Antibody design review: a two-chain binder against an FG-GAP repeat protein

The antibody covers a patch made of one helix, the loop that follows it, and nearby strands and loops. The patch mixes acidic side chains, small flexible glycines and exposed tryptophans. The target is an FG-GAP repeat protein from Acidobacteriota, possibly one domain of a longer chain. All structures and all binding effects described here are outputs of a prediction model; none was measured in a laboratory.

Target sequence: MNIKRMLFLMACLLLGVPTWGGHTLTAQEQKVLQNWLAHHPEYRIATDEDCDCADDIRQMKAGWDGAWKPVPDYHPYTATGDFNGDGVEDFAVVVIERSKQENNFALVVFNGPFKSETASPAFMQSGLDLKYQGLFYGPPRPKPYRLLLGRFESDSGVVLIPHGRGYKLSD
Starting design, heavy chain then light chain: VH: EVQLQQSGAELVKPGASVKLSCKASGYTFTDYSMHWVKQRPGRGLEWIGRIKTDDDLIKYNEKFKSKATLTVDKPSSTAYMQLSSLTSEDSAVYYCARTATPDVPGLGYWGQGTTLTVSS VL: QAVVTQESALTTSPGETVTLTCRSSTGNLGLVPGVNWVQEKPDHLFTGLIGGTDIRFPGVPARFSGSLIGNKAALTITGAQTEDEAIYFCALILIPRYVFGGGTKLTVL

Predicted starting complex, target first:
């Protein structure tokens, strides 16, 4: 873990910033992603428009009830957080396989710390159909927090469960 | 003391519309969303929708999206639900409800209910 | 769409411990923000008891507790009292959406 990330985590705790993660990559995380994409030209980053879930995104950003606060940086296809419970921030993105018209989404997860731009994914699952679905992490869902991939406002979905140095999808 | 006071019973004819009210007191109205719930005898409870009282952002249960219209009047701390094109299936008790606390999800405070009877 | 299942009726006696259950037949309760338990007493008197699966709301007696084991949420009344005779609904909290079960009629004899 580098000194910059340790100081960032300490600063977040001191300022009362939630340690749950978010939906915006840090500069270092973005560099890791861009390096990976440079070596995998068959993929592009999925965008909010690929979700076809604009109303759901608006609702997430606005918030709902007292227990669920606005998530102004919500994007369905990016998540950060401590997905494996080791106290270090990880990140996930969704990418799209350029050559396919259907089932062309892939979930890619990178475990921190990010010492260099050459990190390899800890998890990847391709062949997905993720229209109307998004990534979720943290409150209002209960601890222990896990990365969830699912439909909005639903009890249907899959959780990434730590397994070895990577993850497996829940049943 | 949090209170949700609902309007009185309604007897209406099929095809008409009705507007039900829920007057809130004992808290800052714009700090909490208002939820609406339908209860038919022997059929349990159905969530109709929620309106954010600060910015009027609404989410409906798809089943009720063409049936119910949620609104609020901030000065009077009152939420409304209009039900349109009434049929006998709309005969029910309707409740407004609010979350119990700012930090824990779940409906805690409920109005006394408004009985709607749609007679042929 | 989730289907929430509860016992239709249960009978207990004053002082006994009774457990009401709630499950989703098509989904996973571990994936939702929580389960909400509400009590209906005669003439449509609704009161929330528990939110977030296991958090008692202010003013709710300590004999009420909530839990989740596997894909089954539970409302436990430790030392049931005659005034606990009511209908108990659970709901999946899907923020802002709620999905209610059919309710459990609890009789205290």
């Amino acid at each position: 873990m580098n000194i910059k990330r340790m100081l960032f985590l300490m600063a977040c705790l001191l300022l009362g910033v939630p340690t749950w993660g978010g939906h915006t990559l840090t500069a270092q995380e973005q560099k890791v992603l861009q390096n990976w994409l440079a070596h995998h030209p068959e993929y592009r980053i999925a965008t909010d428009e690929d979700c076809d879930c604009a109303d759901d995104i608006r609702q997430m950003k606005a918030g709902w009830d007292g227990a669920w606060k606005p998530v102004p940086d919500y994007h369905p296809y990016t998540a950060t957080g401590d997905f494996n419970g080791d106290g270090v921030e990880d990140f996930a993105v969704v990418v799209i396989e350029r050559s396919k018209q259907e089932n062309n989404f892939a979930l890619v997860v990178f475990n921190g710390p990010f010492k260099s731009e050459t990190a390899s994914p800890a998890f990847m699952q391709s062949g997905l159909d993720l229209k109307y679905q998004g990534l979720f992490y943290g409150p209002p869902r209960p601890k222990p927090y896990r990365l969830l991939l699912g439909r909005f406002e639903s009890d249907s979905g899959v959780v990434l469960i730590p397994h070895g140095r990577g993850y497996k999808l829940s049943d | 003391e949090v209170q949700l006071q609902q309007s009185g019973a309604e007897l209406v004819k099929p095809g008409a519309s009705v507007k039900l009210s829920c007057k809130a007191s004992g808290y800052t109205f714009t700090d909490y969303s208002m939820h609406w719930v339908k209860q038919r005898p022997g059929r349990g409870l159905e969530w109709i929708g929620r309106i954010k009282t600060d910015d009027d952002l609404i989410k409906y249960n798809e089943k009720f999206k063409s049936k119910a219209t949620l609104t609020v009047d901030k000065p009077s701390s009152t939420a409304y639900m209009q039900l349109s094109s009434l049929t006998s299936e709309d005969s029910a008790v309707y409740y407004c409800a609010r979350t119990a606390t700012p930090d824990v999800p779940g409906l805690g405070y409920w109005g006394q209910g408004t009985t709607l009877t749609v007679s042929s | 769409q989730a289907v929430v299942t509860q016992e239709s009726a249960l009978t207990t006696s004053p002082g006994e411990t009774v457990t009401l259950t709630c499950r989703s037949s098509t989904g996973n309760l571990g994936l939702v923000p929580g389960v909400n338990w509400v009590q209906e007493k005669p003439d449509h008197l609704f009161t929330g008891l528990i939110g977030g699966t296991d958090i008692r709301f202010p003013g709710v007696p300590a004999r009420f507790s909530g839990s989740l084991i596997g894909n089954k949420a539970a409302l436990t009344i430790t030392g049931a009292q005659t005034e606990d005779e009511a209908i108990y609904f659970c709901a999946l909290i899907l923020i802002p959406r709620y999905v209610f079960g059919g309710g459990t009629k609890l009789t205290v004899l």

Residues are numbered sequentially along each chain, so antibody numbers follow no standard scheme. In the starting model, heavy-chain Lys59 forms salt bridges with target Asp56 and Glu153, and heavy-chain His35 hydrogen-bonds to target Asp65. Light-chain Ile95 and Pro96 pack near target Trp64, while light-chain Leu31 and Leu94 cover the strand and loop side. Each step below applies its edits to the incumbent, the best design so far.

1. The edits are heavy-chain threonine 99 to arginine, in CDR-H3, and light-chain proline 33 to aspartate, in CDR-L1. Thr99 packs on target Asp65, and Pro33 packs on target Pro140. The pair is predicted to bind far worse, and the incumbent stays. The model finds no trustworthy placement, so no new contacts can be read. A likely factor is that aspartate puts a charge where a nonpolar side chain had met a proline.

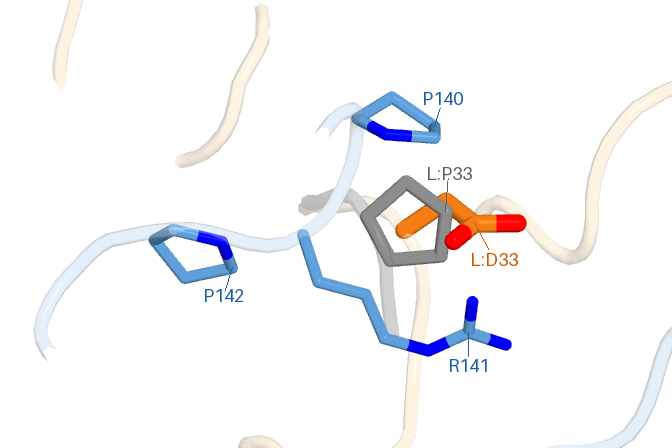
Light-chain proline 33 to aspartate, laid onto the earlier design's pose, with the old side chain gray, the new one orange and target Pro140, Arg141 and Pro142 blue. In every panel, a dashed line is a polar contact in that particular model; the discussion ignores those that don't recur across predictions.

2. Here heavy-chain serine 33 to lysine, in CDR-H1, joins light-chain glycine 27 to phenylalanine, in CDR-L1. Ser33 sits at the edge of target Asp65, and Gly27 only grazes target Asp155. The calculation strongly disfavors the result, which is set aside. Again the pose is unreliable. Lysine's charge is opposite to that of Asp65, so charge matching alone is evidently not enough; the added bulk of both side chains may be part of the problem.

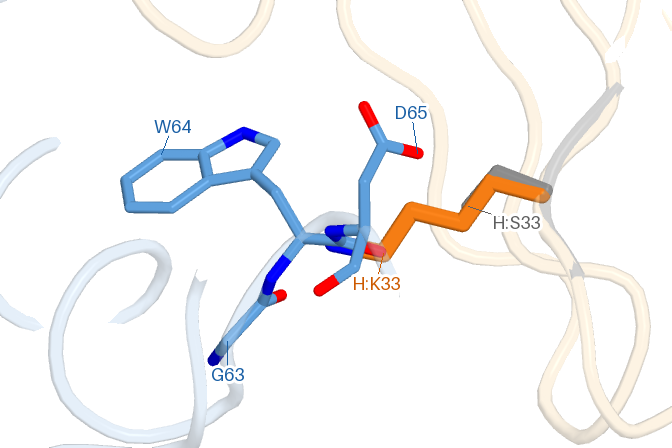
Heavy-chain serine 33 to lysine, laid onto the earlier design's pose, near target Gly63, Trp64 and Asp65.

3. This step changes heavy-chain proline 105 to isoleucine, in CDR-H3, and light-chain proline 33 to leucine. Pro105 packs on target Ala67, and Pro33 on target Pro140. The double edit ranks far higher and becomes the incumbent. Leu33 now reaches target Trp20 and Trp68 as well as Pro140, while Ile105 packs on target Gly66 and Ala67 and pairs with Gly66 through the backbone. Elsewhere, heavy-chain His35 and Trp47 now pack on target Trp64. Larger nonpolar side chains probably suit this surface, though the step cannot divide the credit.

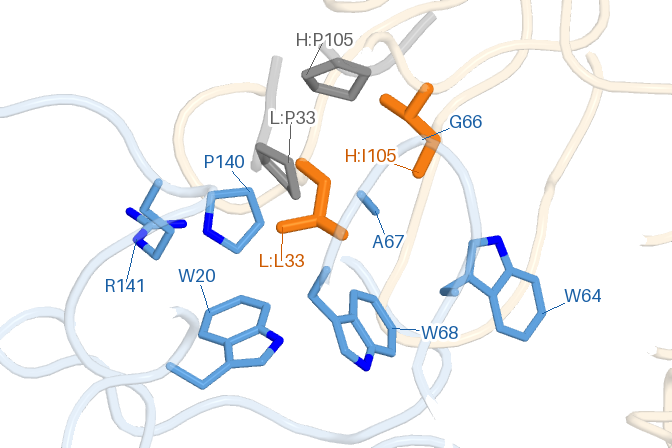
Light-chain proline 33 to leucine and heavy-chain proline 105 to isoleucine, near target Trp20, Trp64, Gly66, Ala67, Trp68, Pro140 and Arg141.

4. Two CDR-H3 edits come next: heavy-chain threonine 99 to arginine and isoleucine 105 to glycine. In the incumbent, Thr99 hydrogen-bonds to target Asp65, and Ile105 holds the Gly66 and Ala67 contacts just described. Affinity is expected to fall sharply, so neither edit is kept. The new contacts cannot be read with confidence. Glycine has no side chain to replace isoleucine's packing, which plausibly contributes.

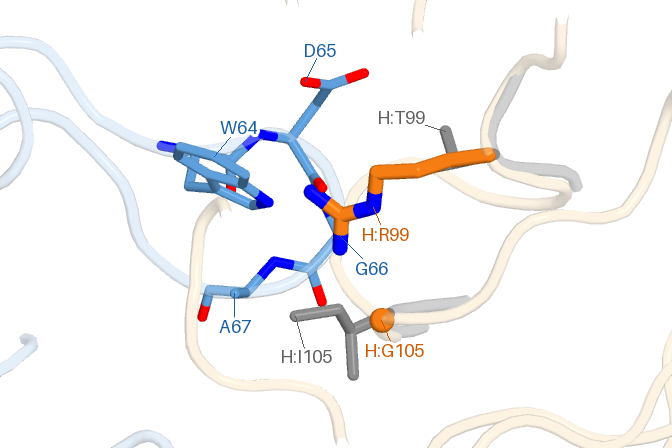
Heavy-chain threonine 99 to arginine and isoleucine 105 to glycine, laid onto the earlier design's pose, near target Trp64, Asp65, Gly66 and Ala67.

5. Four edits are made together: heavy-chain serine 33 to arginine, threonine 99 to lysine and valine 104 to aspartate, plus light-chain valine 32 to glutamate. Ser33 and Thr99 both hydrogen-bond to target Asp65; Val104 lies at the margin of target Gly66, and light-chain Val32 at that of target Arg141 and Asp155. The set is expected to be a far weaker binder, and the incumbent is unchanged. With no dependable pose, the cause stays open, but so many new charges may be costly to bury.

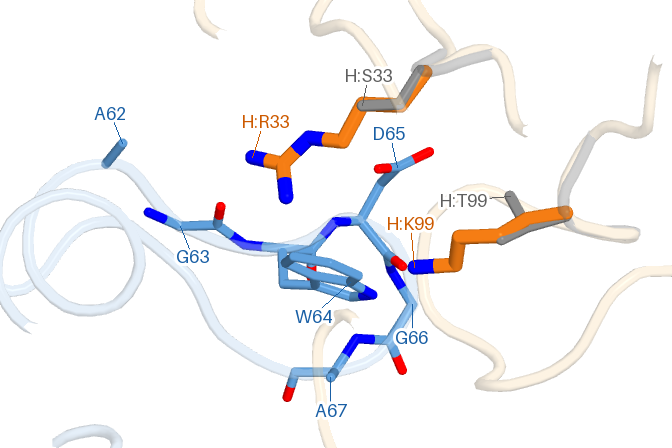
Heavy-chain serine 33 to arginine and threonine 99 to lysine, laid onto the earlier design's pose, near target Ala62, Gly63, Trp64, Asp65, Gly66 and Ala67.

6. In CDR-H3, heavy-chain threonine 101 becomes serine and aspartate 103 becomes lysine. Both old residues make only marginal contact with target Gly66. This version ranks far lower and is dropped. The model does not place it reliably, and such slight earlier contacts do not explain so large a loss.

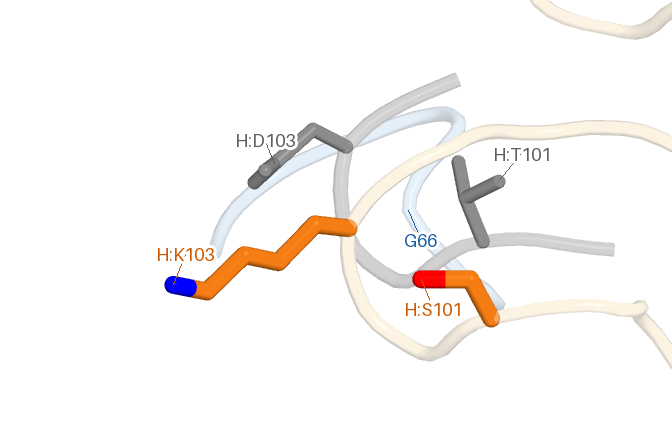
Heavy-chain aspartate 103 to lysine and threonine 101 to serine, near target Gly66.

7. Both edits are in the light chain: valine 32 to threonine, in CDR-L1, and leucine 94 to phenylalanine, in CDR-L3. Val32 lies at the fringe of target Arg141 and Asp155, whereas Leu94 packs on target Glu153, Ser154 and Asp155. The calculation disfavors the pair by a wide margin, leaving the incumbent in place. No new contacts can be trusted. One possibility is that phenylalanine is too large for the space leucine fills.

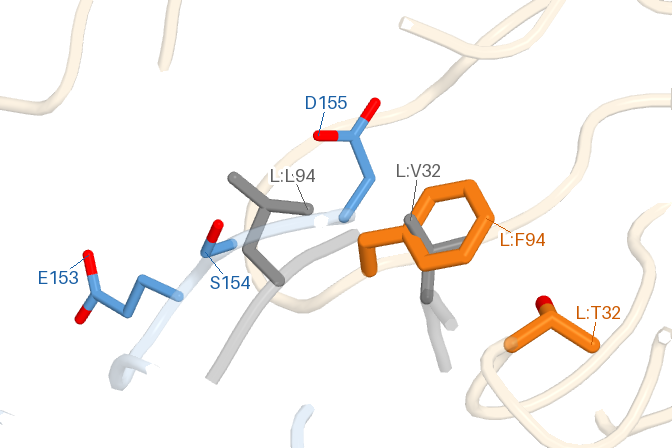
Light-chain leucine 94 to phenylalanine and valine 32 to threonine, near target Glu153, Ser154 and Asp155.

8. The edits are heavy-chain serine 33 to threonine and leucine 57 to tyrosine, with light-chain valine 32 to tyrosine and leucine 94 to threonine. Ser33 hydrogen-bonds to target Asp65, Leu57 in CDR-H2 packs on target Gln59, and the two light-chain residues keep the roles given in step 7. Binding is predicted to be far worse, and nothing is carried forward. The pose is again uncertain. Threonine 94 is smaller and more polar than leucine, which may weaken packing, but four edits at once hide the main cause.

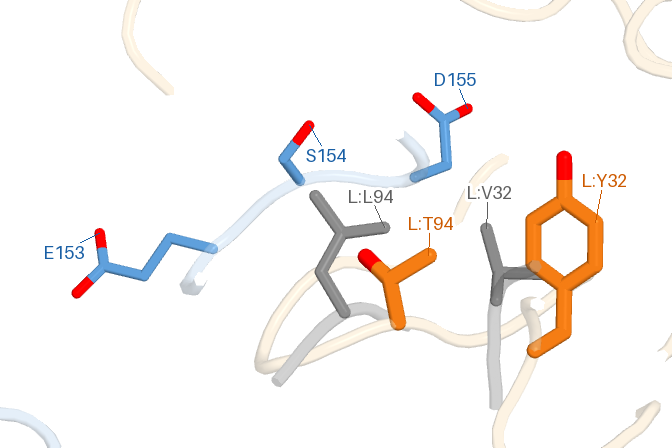
Light-chain leucine 94 to threonine and valine 32 to tyrosine, near target Glu153, Ser154 and Asp155.

9. Heavy-chain serine 33 to aspartate is combined with light-chain threonine 26 to proline, in CDR-L1. Ser33 hydrogen-bonds to target Asp65, and Thr26 packs on target Asp155. The design ranks lower, though not drastically so, and the incumbent holds. This time the pose is readable: Asp33 keeps a backbone hydrogen bond to Asp65 but sets a like charge beside it, Pro26 has no steady contact, and heavy-chain Thr99 loses its hydrogen bond to Asp65. Repulsion between the two acids is a reasonable explanation.

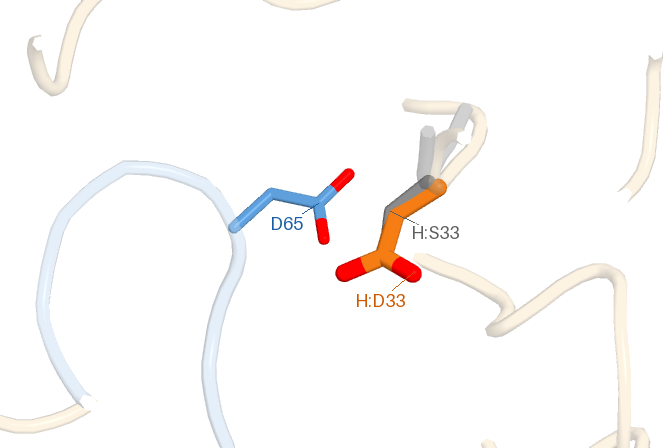
Heavy-chain serine 33 to aspartate, near target Asp65.

10. Two neighbors in CDR-L1 change: light-chain leucine 29 to tryptophan and glycine 30 to tyrosine. Leu29 has no steady contact with the target, and Gly30 offers a backbone hydrogen bond to target Arg141. The pair is predicted to bind better and is carried forward as the incumbent. Tyr30 keeps that backbone bond and adds packing on target Val159 and Ser170, while Trp29 only skims Arg141. The tyrosine's broad ring, absent in glycine, probably helps, but the two edits were not tested apart.

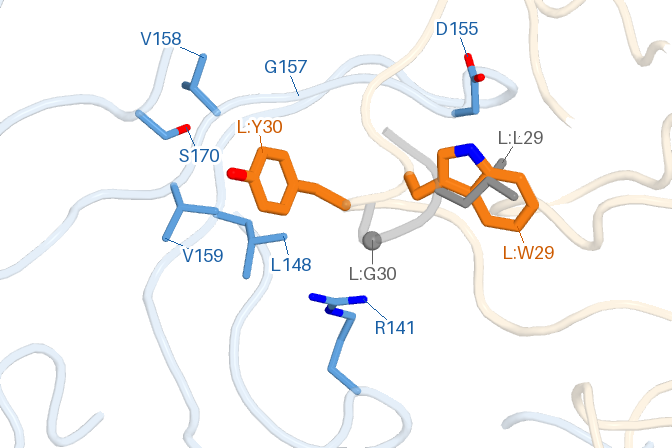
Light-chain glycine 30 to tyrosine and leucine 29 to tryptophan, near target Arg141, Leu148, Asp155, Gly157, Val158, Val159 and Ser170.

11. Heavy-chain isoleucine 105 to threonine is paired with light-chain leucine 31 to tyrosine. Ile105 packs on target Gly66 and Ala67, and Leu31 on target Phe136, Gly150, Asp155 and Ser156. A large loss of affinity is expected, so the incumbent survives. The contacts of the new side chains are unresolved. Both edits put a hydroxyl where a purely nonpolar side chain had packed, a plausible penalty.

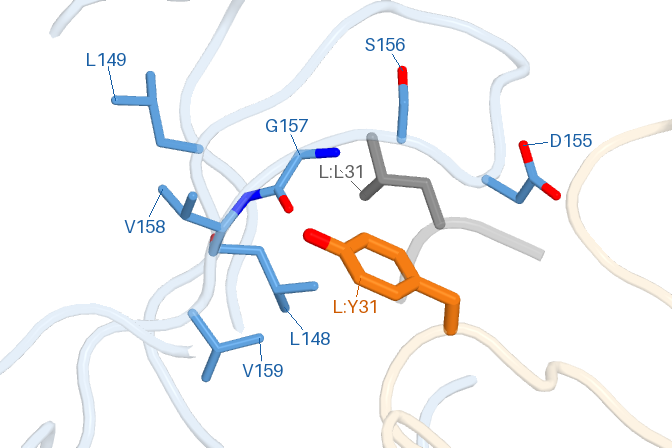
Light-chain leucine 31 to tyrosine, near target Leu148, Leu149, Asp155, Ser156, Gly157, Val158 and Val159.

12. Three edits fall in CDR-H3, heavy-chain alanine 100 to leucine, valine 104 to isoleucine and isoleucine 105 to proline; the fourth, light-chain proline 96 to leucine, is in CDR-L3. Ala100 has no steady contact, Val104 is marginal at target Gly66, Ile105 packs on Gly66 and Ala67, and Pro96 packs on target Asp56, Gln59, Trp64 and Trp68. The combination is favored by the calculation and becomes the incumbent. Leu96 keeps its neighbors and adds target Phe152, through both packing and backbone pairing. Pro105 still packs on Gly66 and Ala67 but loses the backbone pairing; residues 100 and 104 change little. Leucine's nonpolar reach toward Phe152 is the clearest visible gain, not a proven cause.

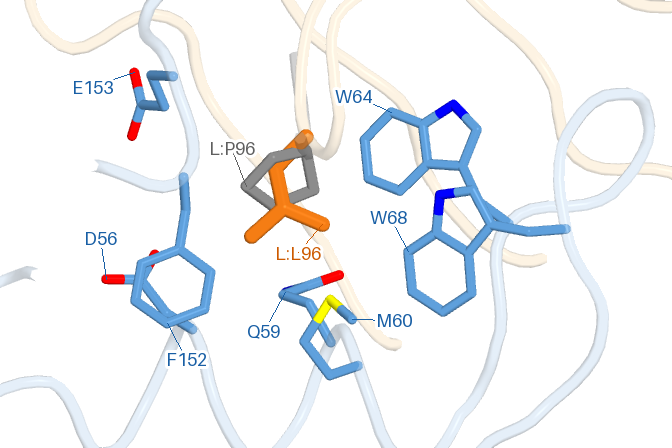
Light-chain proline 96 to leucine, near target Asp56, Gln59, Met60, Trp64, Trp68, Phe152 and Glu153.

13. Heavy-chain lysine 52 to threonine, in CDR-H2, accompanies light-chain leucine 94 to valine. Lys52 packs on target Ala62, and Leu94 on target Ser154 and Asp155. The result is expected to be a much weaker binder and is rejected. Thr52 loses steady contact, as a shorter side chain might, yet Val94 still packs on Glu153, Ser154 and Asp155. The contacts therefore account for only part of the drop.

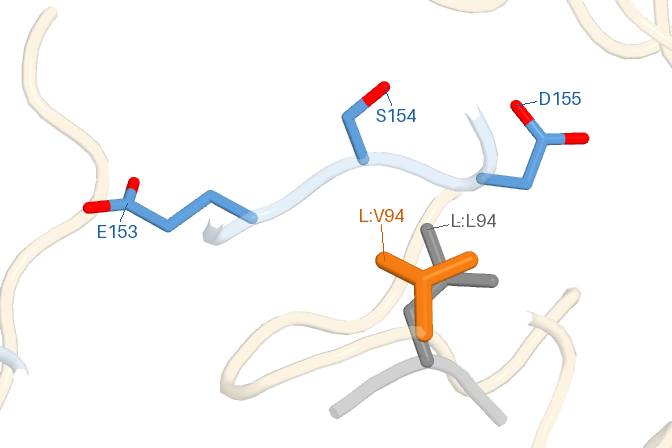
Light-chain leucine 94 to valine, near target Glu153, Ser154 and Asp155.

14. Heavy-chain serine 33 to isoleucine is tried with light-chain tyrosine 30 to aspartate. Ser33 hydrogen-bonds to target Asp65; Tyr30 packs on target Gly157, Val159 and Ser170 and bonds through its backbone to Arg141 and Asp155. The calculation ranks this pair far lower, and the incumbent remains. Ile33 only packs on Asp65, without the hydrogen bonds, and Asp30 retains Arg141 and Val159 but loses the rest. Losing a polar partner for Asp65 and an aromatic ring at position 30 plausibly hurts.

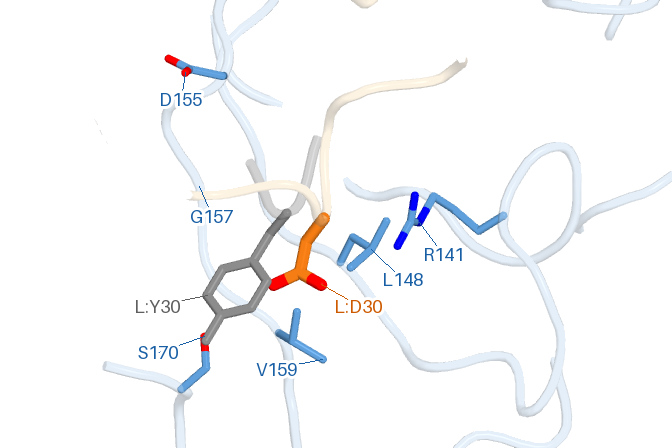
Light-chain tyrosine 30 to aspartate, near target Arg141, Leu148, Asp155, Gly157, Val159 and Ser170.

The overall best is the design from step 12, predicted to bind far better than the start. It carries heavy-chain Leu100 and Ile104 and light-chain Trp29, Tyr30, Leu33 and Leu96; heavy-chain residue 105 is proline again, as at the start.

Final design, heavy chain then light chain: VH: EVQLQQSGAELVKPGASVKLSCKASGYTFTDYSMHWVKQRPGRGLEWIGRIKTDDDLIKYNEKFKSKATLTVDKPSSTAYMQLSSLTSEDSAVYYCARTLTPDIPGLGYWGQGTTLTVSS VL: QAVVTQESALTTSPGETVTLTCRSSTGNWYLVLGVNWVQEKPDHLFTGLIGGTDIRFPGVPARFSGSLIGNKAALTITGAQTEDEAIYFCALILILRYVFGGGTKLTVL

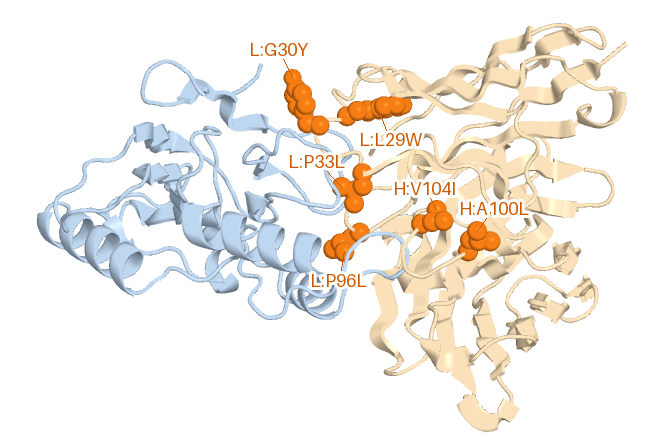
The whole final complex, with the target pale blue, the binder pale orange and the side chains that differ from the start shown as orange spheres.

What this target wants, as far as the predictions show, is a nonpolar light-chain face beside a small, polar heavy-chain contact. In the light chain, they favor leucine at 33 and 96, against target Pro140 and the Trp64, Trp68 and Phe152 cluster, and tyrosine at 30, near Val159. Leucine is also the safest choice at 31 and 94: every replacement tried there ranks far lower, always with partner edits, and even valine at 94 keeps its contacts.

In the heavy chain, serine at 33 suits target Asp65. Lysine, arginine, threonine, aspartate and isoleucine all appear in losing combinations, so neither opposite charge nor added size is a ready improvement. Threonine at 99 is best left alone, since arginine and lysine both accompany large losses. At 105, proline and isoleucine each appear in favored designs, while glycine and threonine do not. Lys59, never edited, bridges target Asp56 and Glu153 and is worth preserving.

The main things to avoid are an acid facing Asp65, new charges in the CDR-H3 tip or CDR-L1, and polar replacements for the packed leucines. Because every step combined edits, single changes at these positions would be the most informative next tests.